Q: What surface does this nanobody cover on its target, a bacterial response regulatory domain-containing protein? Here are the sequences, each numbered sequentially along its chain.

Target: MANEIVLVYSDNSLVRAAIKRAITPSPSPESAPITIKEFATADALRGYFDDKGQAALVIVDGEATPEGGLGLARQLKDEIYQAPPIVGIIAREADRWLATWARVDAIAFHPIDPRALAREVAVLLTQKMVVSSASSQPSH

Starting binder: QVQLQESGGGLVQAGGSLRLSCAVSGISASDYKNYWYRQAPGKQRELVAIIFGGFLTAYADSAKGRFTISRDNTKNTVYLQMDNLKPEDTAVYYCNAAKGRQEYWGQGTQVTVSS

Backbone model:
């Protein structure tokens, strides 16, 4: 059983640890086991994709510094063909608007609620597994 | 002591331009998400623009294409350039700096656009 790769971005190691505790070994009993790759800088995460790294999901800390995770999320959505789903973690309700701007697929809040985060991750990993039939259909 | 001080408001005719400034002291503006909000009479305060994470920007639909947020880190100042102003842009404009749950507000500057 192949593990799905989940990328986690925050400059704060305590935030990364909280995310890991919430979703390992899997985010739900129905989910396949996951492997987490942690990134303390936005440049390292961009470099992973530049090196053709694969991911089933990305979790970004919207409070990360010096580069906030929602800006990184927007860049990934803009630049990567078929970018993976993204969970954005935000600290204020007012930042929900910015998460929408970044086109994240789900929102979680600081301080991290493990059940809420795990639920969002499980949903997105399931939706990613849907196979499109459009490529096998005649286009006329 | 942290202070955000807006300036540059005033009376302008429709189609005109104004540049608002938010002078920030006591913190480095670049360490925060920097917002412009506005509140028209009888309305709720609404987001206009944000600059964050270096020079990333986003705008409310009502501001897109007409307003530009920017930041000069050497002057520790956030700007809102407002072009092609309309009477419905009349409001008190506020700057806000936020990081986590910590936030600071300016006192606001009045913008009045006459037809």
């Amino acid at each position: 059983m192949a593990n799905e790769i989940v990328l986690v971005y925050s400059d704060n190691s305590l935030v990364r640890a909280a995310i890991k505790r919430a979703i390992t070994p899997s985010p739900s009993p129905e989910s396949a086991p996951i492997t987490i790759k942690e990134f303390a800088t936005a440049d390292a995460l961009r470099g992973y994709f530049d090196d053709k790294g694969q991911a089933a999901l990305v979790i970004v800390d919207g409070e990360a510094t010096p580069e906030g995770g929602l800006g990184l999320a927007r860049q990934l959505k803009d630049e990567i063909y078929q970018a993976p789903p993204i969970v954005g973690i935000i600290a204020r309700e007012a930042d929900r608007w910015l998460a929408t701007w970044a086109r994240v697929d789900a929102i979680a809040f600081h301080p991290i609620d493990p059940r809420a985060l795990a639920r969002e991750v499980a949903v997105l990993l399931t939706q990613k597994m849907v196979v499109s039939s459009a490529s096998s259909q005649p286009s006329h | 002591q942290v202070q955000l001080q807006e300036s540059g408001g005033g009376l302008v005719q429709a189609g005109g331009s104004l540049r608002l400034s938010c002078a920030v002291s006591g913190i480095s503006a670049s360490d925060y998400k920097n917002y412009w909000y506005r509140q028209a009479p009888g309305k709720q305060r609404e987001l206009v623009a944000i600059i964050f994470g270096g020079f990333l920007t986003a705008y409310a639909d009502s501001a897109k294409g007409r307003f530009t947020i920017s930041r000069d880190n050497t002057k520790n100042t956030v700007y809102l350039q407002m072009d092609n102003l309309k009477p419905e842009d009349t409001a008190v404009y506020y700057c806000n700096a936020a990081k986590g749950r910590q936030e600071y507000w300016g006192q606001g500057t009045q913008v009045t656009v006459s037809s």

A: It covers a hydrophobic helical patch formed by the target's Trp97, Leu98 and Trp101, and the nearby charges of Glu63, Arg92 and Asp95. Every structure here is a prediction, and the binding outcomes are computed from those structures, not measured. Each design makes swaps in the incumbent, the best binder so far.

Q: In CDR3, Asn96 grazes the target's Arg92, and Gly100 hydrogen-bonds through its backbone to the target's Glu63. Would a design with N96Q and G100N be preferred?

A: Yes, it is predicted to bind better and becomes the incumbent. Gln96 still only grazes Arg92, while Asn100 keeps the backbone bond and adds packing against Glu63. That may help, though neither swap is tested alone.

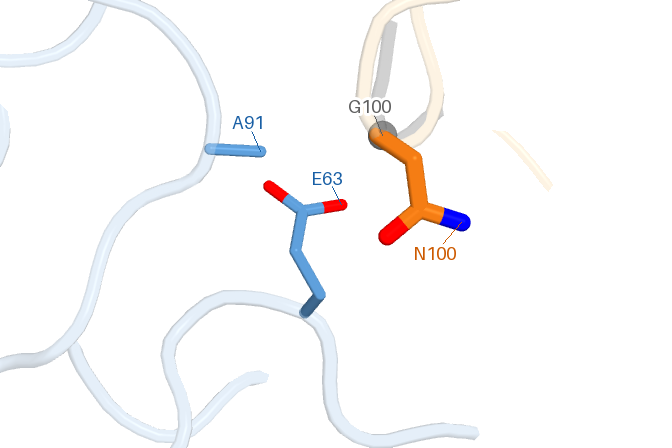
G100N beside the target's Glu63 and Ala91, with the old side chain gray, the new one orange and target residues blue. Only one of the repeated predictions is pictured each time, with dashes for its possible hydrogen bonds; only those that persist from model to model count as bonds in the text.

Q: Is N100L, replacing that asparagine against the target's Glu63, deleterious?

A: Yes, severely so in the prediction. Leucine makes the same contacts, so they don't explain the drop. Possibly a greasy side chain is a poor neighbour for a carboxylate.

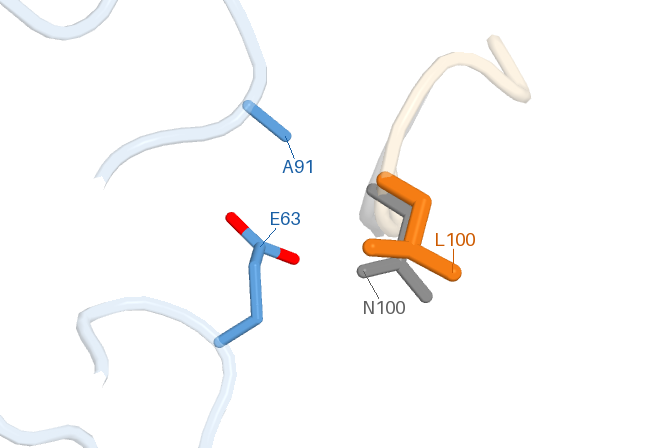
N100L with the target's Glu63 and Ala91.

Q: The binder's Lys33 salt-bridges the target's Glu63, Phe52 lies against its Gly71, Leu98 and Trp101, and Arg101 hydrogen-bonds to its His110 backbone. Do K33R, F52N and R101S make a stronger binder?

A: No, a far weaker one is predicted, with no reliable placement on the target. Losing the aromatic ring from a hydrophobic patch could hurt, but all three swaps are suspects.

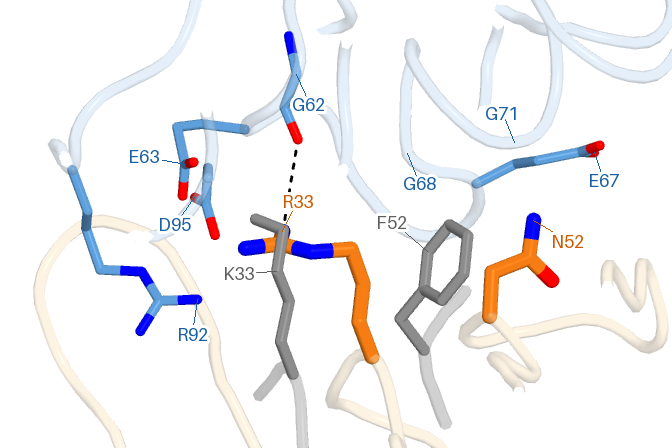
K33R and F52N, with target residues including Glu63, Gly71 and Asp95.

Q: How do L56F, A58G and R101Y affect recognition? In CDR2, Leu56 rests on the target's Gly71 and Ala58 on its Trp97 and Trp101, while CDR3's Arg101 bonds to its His110.

A: Predicted recognition suffers greatly. Phe56 adds contact with the target's Trp101, and Tyr101 lies against its His110 and Pro111, but Gly58 hardly reaches Trp97. Lost packing there may contribute, as may the binder's Lys33 now lying near the target's like-charged Arg92.

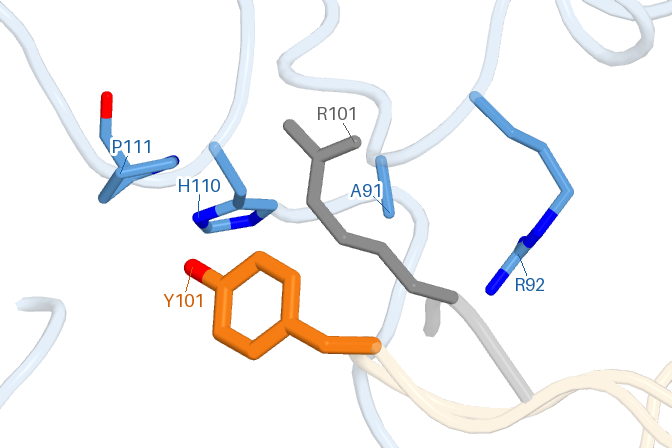
R101Y with the target's Ala91, Arg92, His110 and Pro111.

Q: CDR3's Ala98 just brushes the target's Arg92. Weaker or stronger with A98D?

A: Much weaker, as modelled, and no convincing complex emerges. An acid near arginine sounds attractive, but this spot may lack the room or the water that aspartate needs.

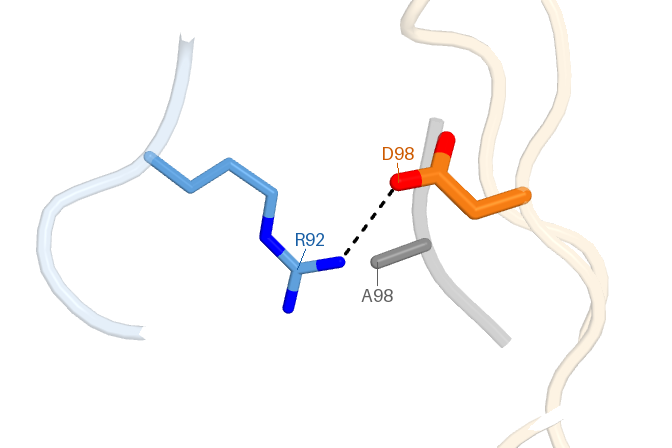
A98D with the target's Arg92.

Q: The binder's Lys99 makes only glancing contact with the target's Glu63. Does K99Y leave binding unchanged?

A: No, predicted binding falls sharply, and the binder finds no dependable position. So light a contact explains little, though lysine may supply useful charge or support the loop's shape.

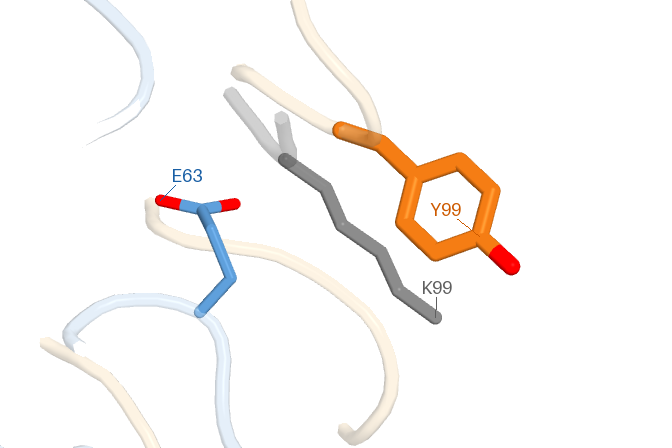
K99Y with the target's Glu63.

Q: The binder's Gly53 skims the target's Pro66, Glu67 and Gly68, Ala98 its Arg92, and Lys99 its Glu63. Would G53F, A98Q and K99S be preferred?

A: No, the incumbent is expected to bind far better. The new design's pose is uncertain. Extra bulk at 53 or 98, or the missing lysine, could be responsible.

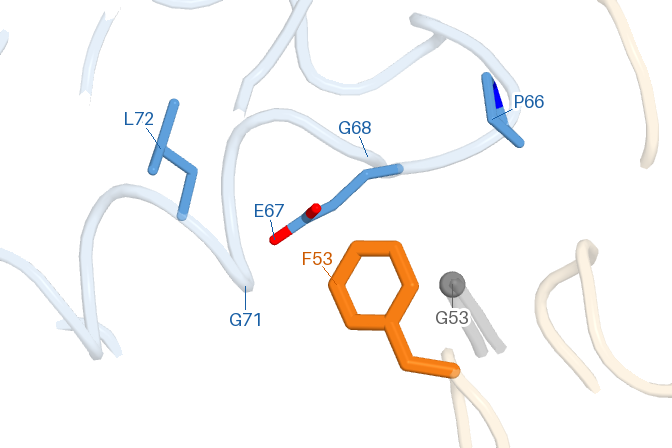
G53F with target residues including Pro66, Glu67 and Gly68.

Q: The binder's Phe52 spans the target's Gly71, Leu98 and Trp101, while Lys99 and Asn100 meet its Glu63. Are F52L, K99R and N100G deleterious together?

A: Yes, heavily, by prediction. Leu52 reaches only Leu98, Arg99 brushes the target's Glu63 and Thr65, and Gly100 keeps the backbone bond but loses the packing. The interface thins in two places, so no single swap can be blamed.

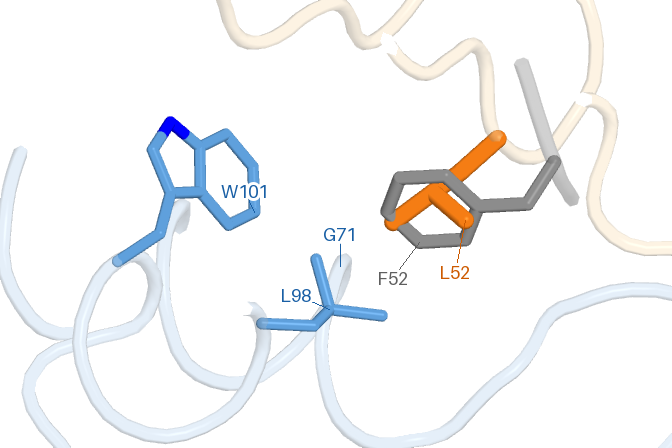
F52L with the target's Gly71, Leu98 and Trp101.

Q: The binder's Ala58 sits against the target's Trp97 and Trp101. Is the A58L design a stronger binder?

A: No, it is predicted to be weaker. Leucine touches both tryptophans and adds the target's Leu98, but its longer side chain may fit awkwardly among them.

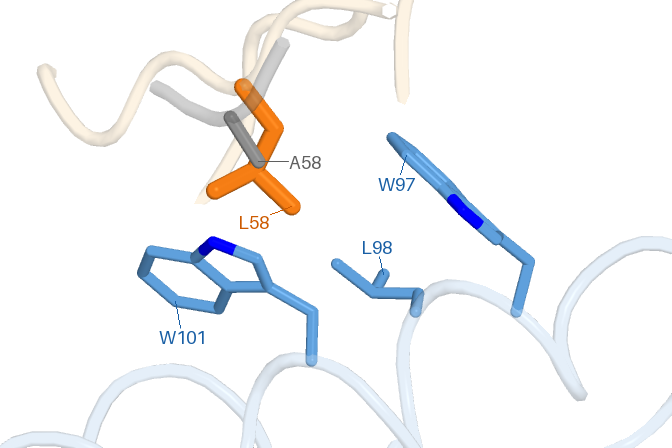
A58L with the target's Trp97, Leu98 and Trp101.

Q: What do Y35F, L56A and R101Y do to recognition? The binder's Tyr35 hydrogen-bonds to the target's Arg92 and Asp95, Leu56 touches its Gly71, and Arg101 bonds to its His110.

A: Modelled recognition suffers. Phe35 leans on Arg92 but lacks the hydroxyl for either bond, a plausible cost. Ala56 makes no lasting contact, while Tyr101 keeps the bond to the target's His110 and packs against that residue and Ala91.

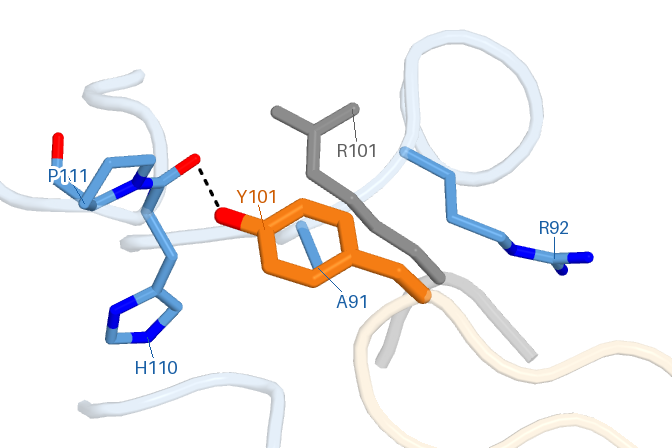
R101Y near the target's Ala91, Arg92, His110 and Pro111.

Q: The binder's Ala58 meets the target's two tryptophans, Asn100 its Glu63, and Arg101 its His110. Weaker or stronger with A58V, N100I and R101F?

A: Far weaker in the prediction, with no trustworthy pose. Isoleucine at 100 may share leucine's problem, although the other swaps could matter too.

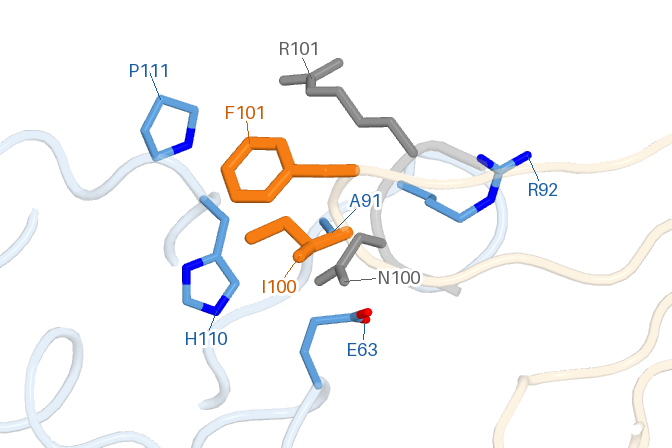
N100I and R101F, with target residues including Glu63, Arg92 and His110.

Q: Does A58P, replacing the alanine against the target's Trp97 and Trp101, leave binding unchanged?

A: No, predicted binding rises greatly, and this becomes the incumbent. Pro58 touches both tryptophans and the target's Leu98, while the binder's Leu56 shifts from the target's Gly71 to its Arg74 and Trp101. Leucine at 58 reaches the same residues as proline, so the gain probably reflects proline's compact ring or stiffer backbone.

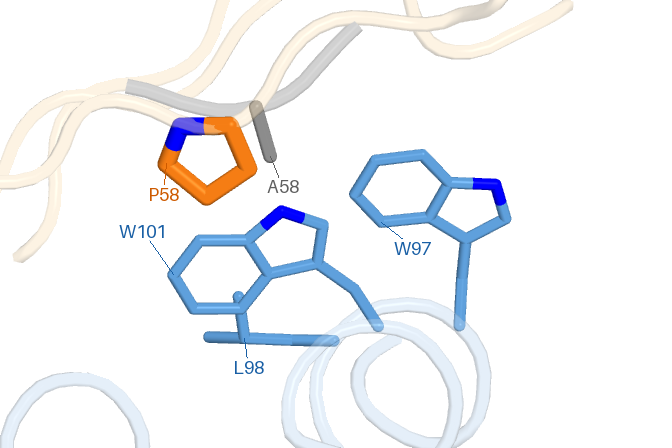
A58P with the target's Trp97, Leu98 and Trp101.

Q: In CDR2, Phe52 now contacts the target's Gly71 and Leu98, Gly53 skims its Pro66 to Gly68 loop, and Leu56 lies on its Arg74 and Trp101. Would F52L, G53T and L56S be preferred?

A: Yes, this design is expected to bind better and takes over as incumbent. Leu52 packs against Leu98 and Trp101, Thr53 hydrogen-bonds to the Gly68 backbone, and Ser56 makes only faint contact. The new bond may help, but the credit cannot be divided. F52L also appears in an earlier losing design, so its company seems to matter.

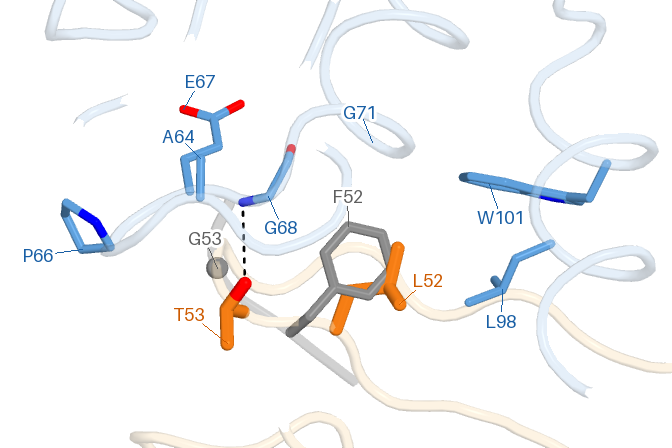
F52L and G53T, with target residues including Gly68, Leu98 and Trp101.

Q: The binder's Pro58 nestles against the target's hydrophobic patch, and Asn100 against its Glu63. Are P58W and N100E deleterious?

A: Yes, the computed loss is large. Trp58 keeps both target tryptophans but loses Leu98, and Glu100 puts a negative charge beside Glu63. Bulk and repulsion could each contribute.

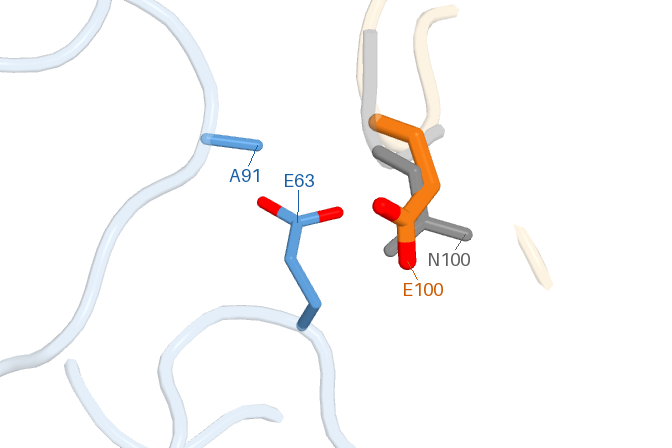
N100E with the target's Glu63 and Ala91.

Q: CDR3's Glu103 packs against the target's Arg92 and forms a salt bridge with it. Is the E103V design a stronger binder?

A: No, it is predicted to be much weaker. Valine has no persistent target contact, and this lone swap suggests that the charge pair matters greatly.

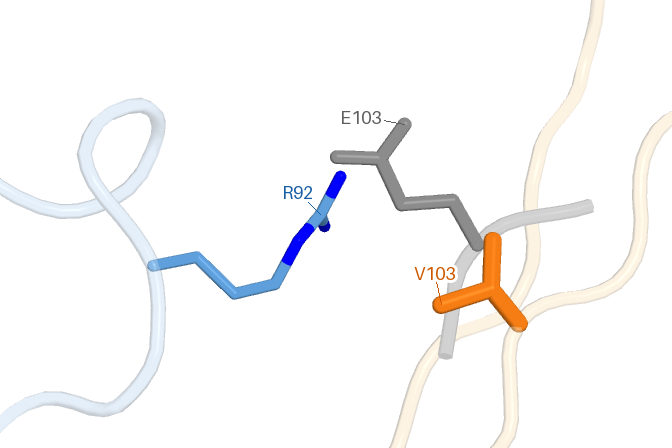
E103V with the target's Arg92.

Q: In CDR2, Ile50 packs against the target's Trp97 and Leu98, and Ser56 grazes its Gly71 and Trp101. How do I50W and S56R affect recognition?

A: Predicted recognition suffers badly. Trp50 contacts Leu98 and Trp101, Arg56 just reaches the target's Asp43, and the binder's Pro58 loses the hydrophobic patch entirely. The larger side chains probably push the binder out of its close fit.

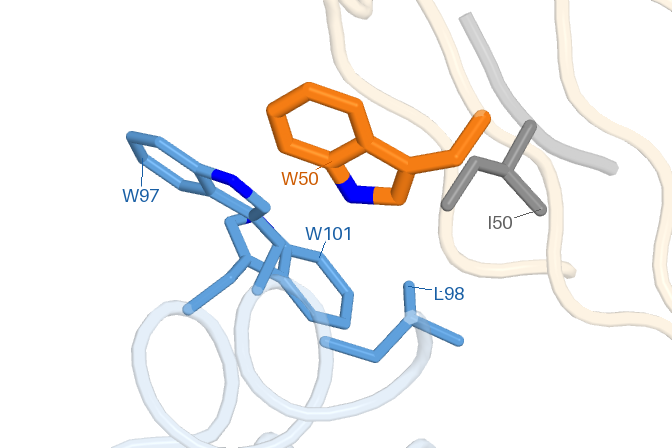
I50W with the target's Trp97, Leu98 and Trp101.

Q: Which design comes out best overall?

A: The one carrying F52L, G53T, L56S, A58P, N96Q and G100N. It is predicted to bind far better than the start, with a confidently modelled interface.

Its sequence: QVQLQESGGGLVQAGGSLRLSCAVSGISASDYKNYWYRQAPGKQRELVAIILTGFSTPYADSAKGRFTISRDNTKNTVYLQMDNLKPEDTAVYYCQAAKNRQEYWGQGTQVTVSS

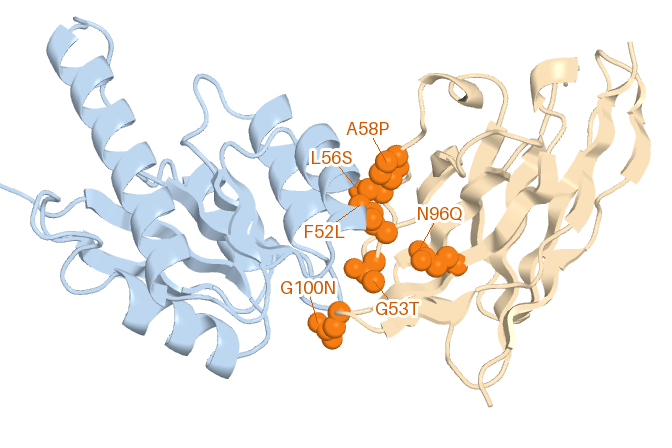
The final complex, with the target pale blue, the binder pale orange and side chains that differ from the start as orange spheres.

Q: What does this target want from a binder?

A: The predictions favor closely fitting hydrophobic side chains over the target's Trp97, Leu98 and Trp101, supplied by the binder's Leu47, Ile50, Leu52 and especially the compact Pro58. Around them, they favor matched polar partners: Lys33 for the target's Glu63 and Asp95, Tyr35 for its Arg92 and Asp95, Glu103 and Gln96 for its Arg92, Asn100 for its Glu63, and Thr53 for its Gly68 backbone.

On the binder, they argue against removing the acid at 103, placing a greasy residue at 100, lengthening the side chain at 58, or disturbing Ala98 and Lys99 despite their light contacts. On evidence from combined swaps only, they also disfavor bulk at 50, an acid at 100 and loss of the Tyr35 hydroxyl.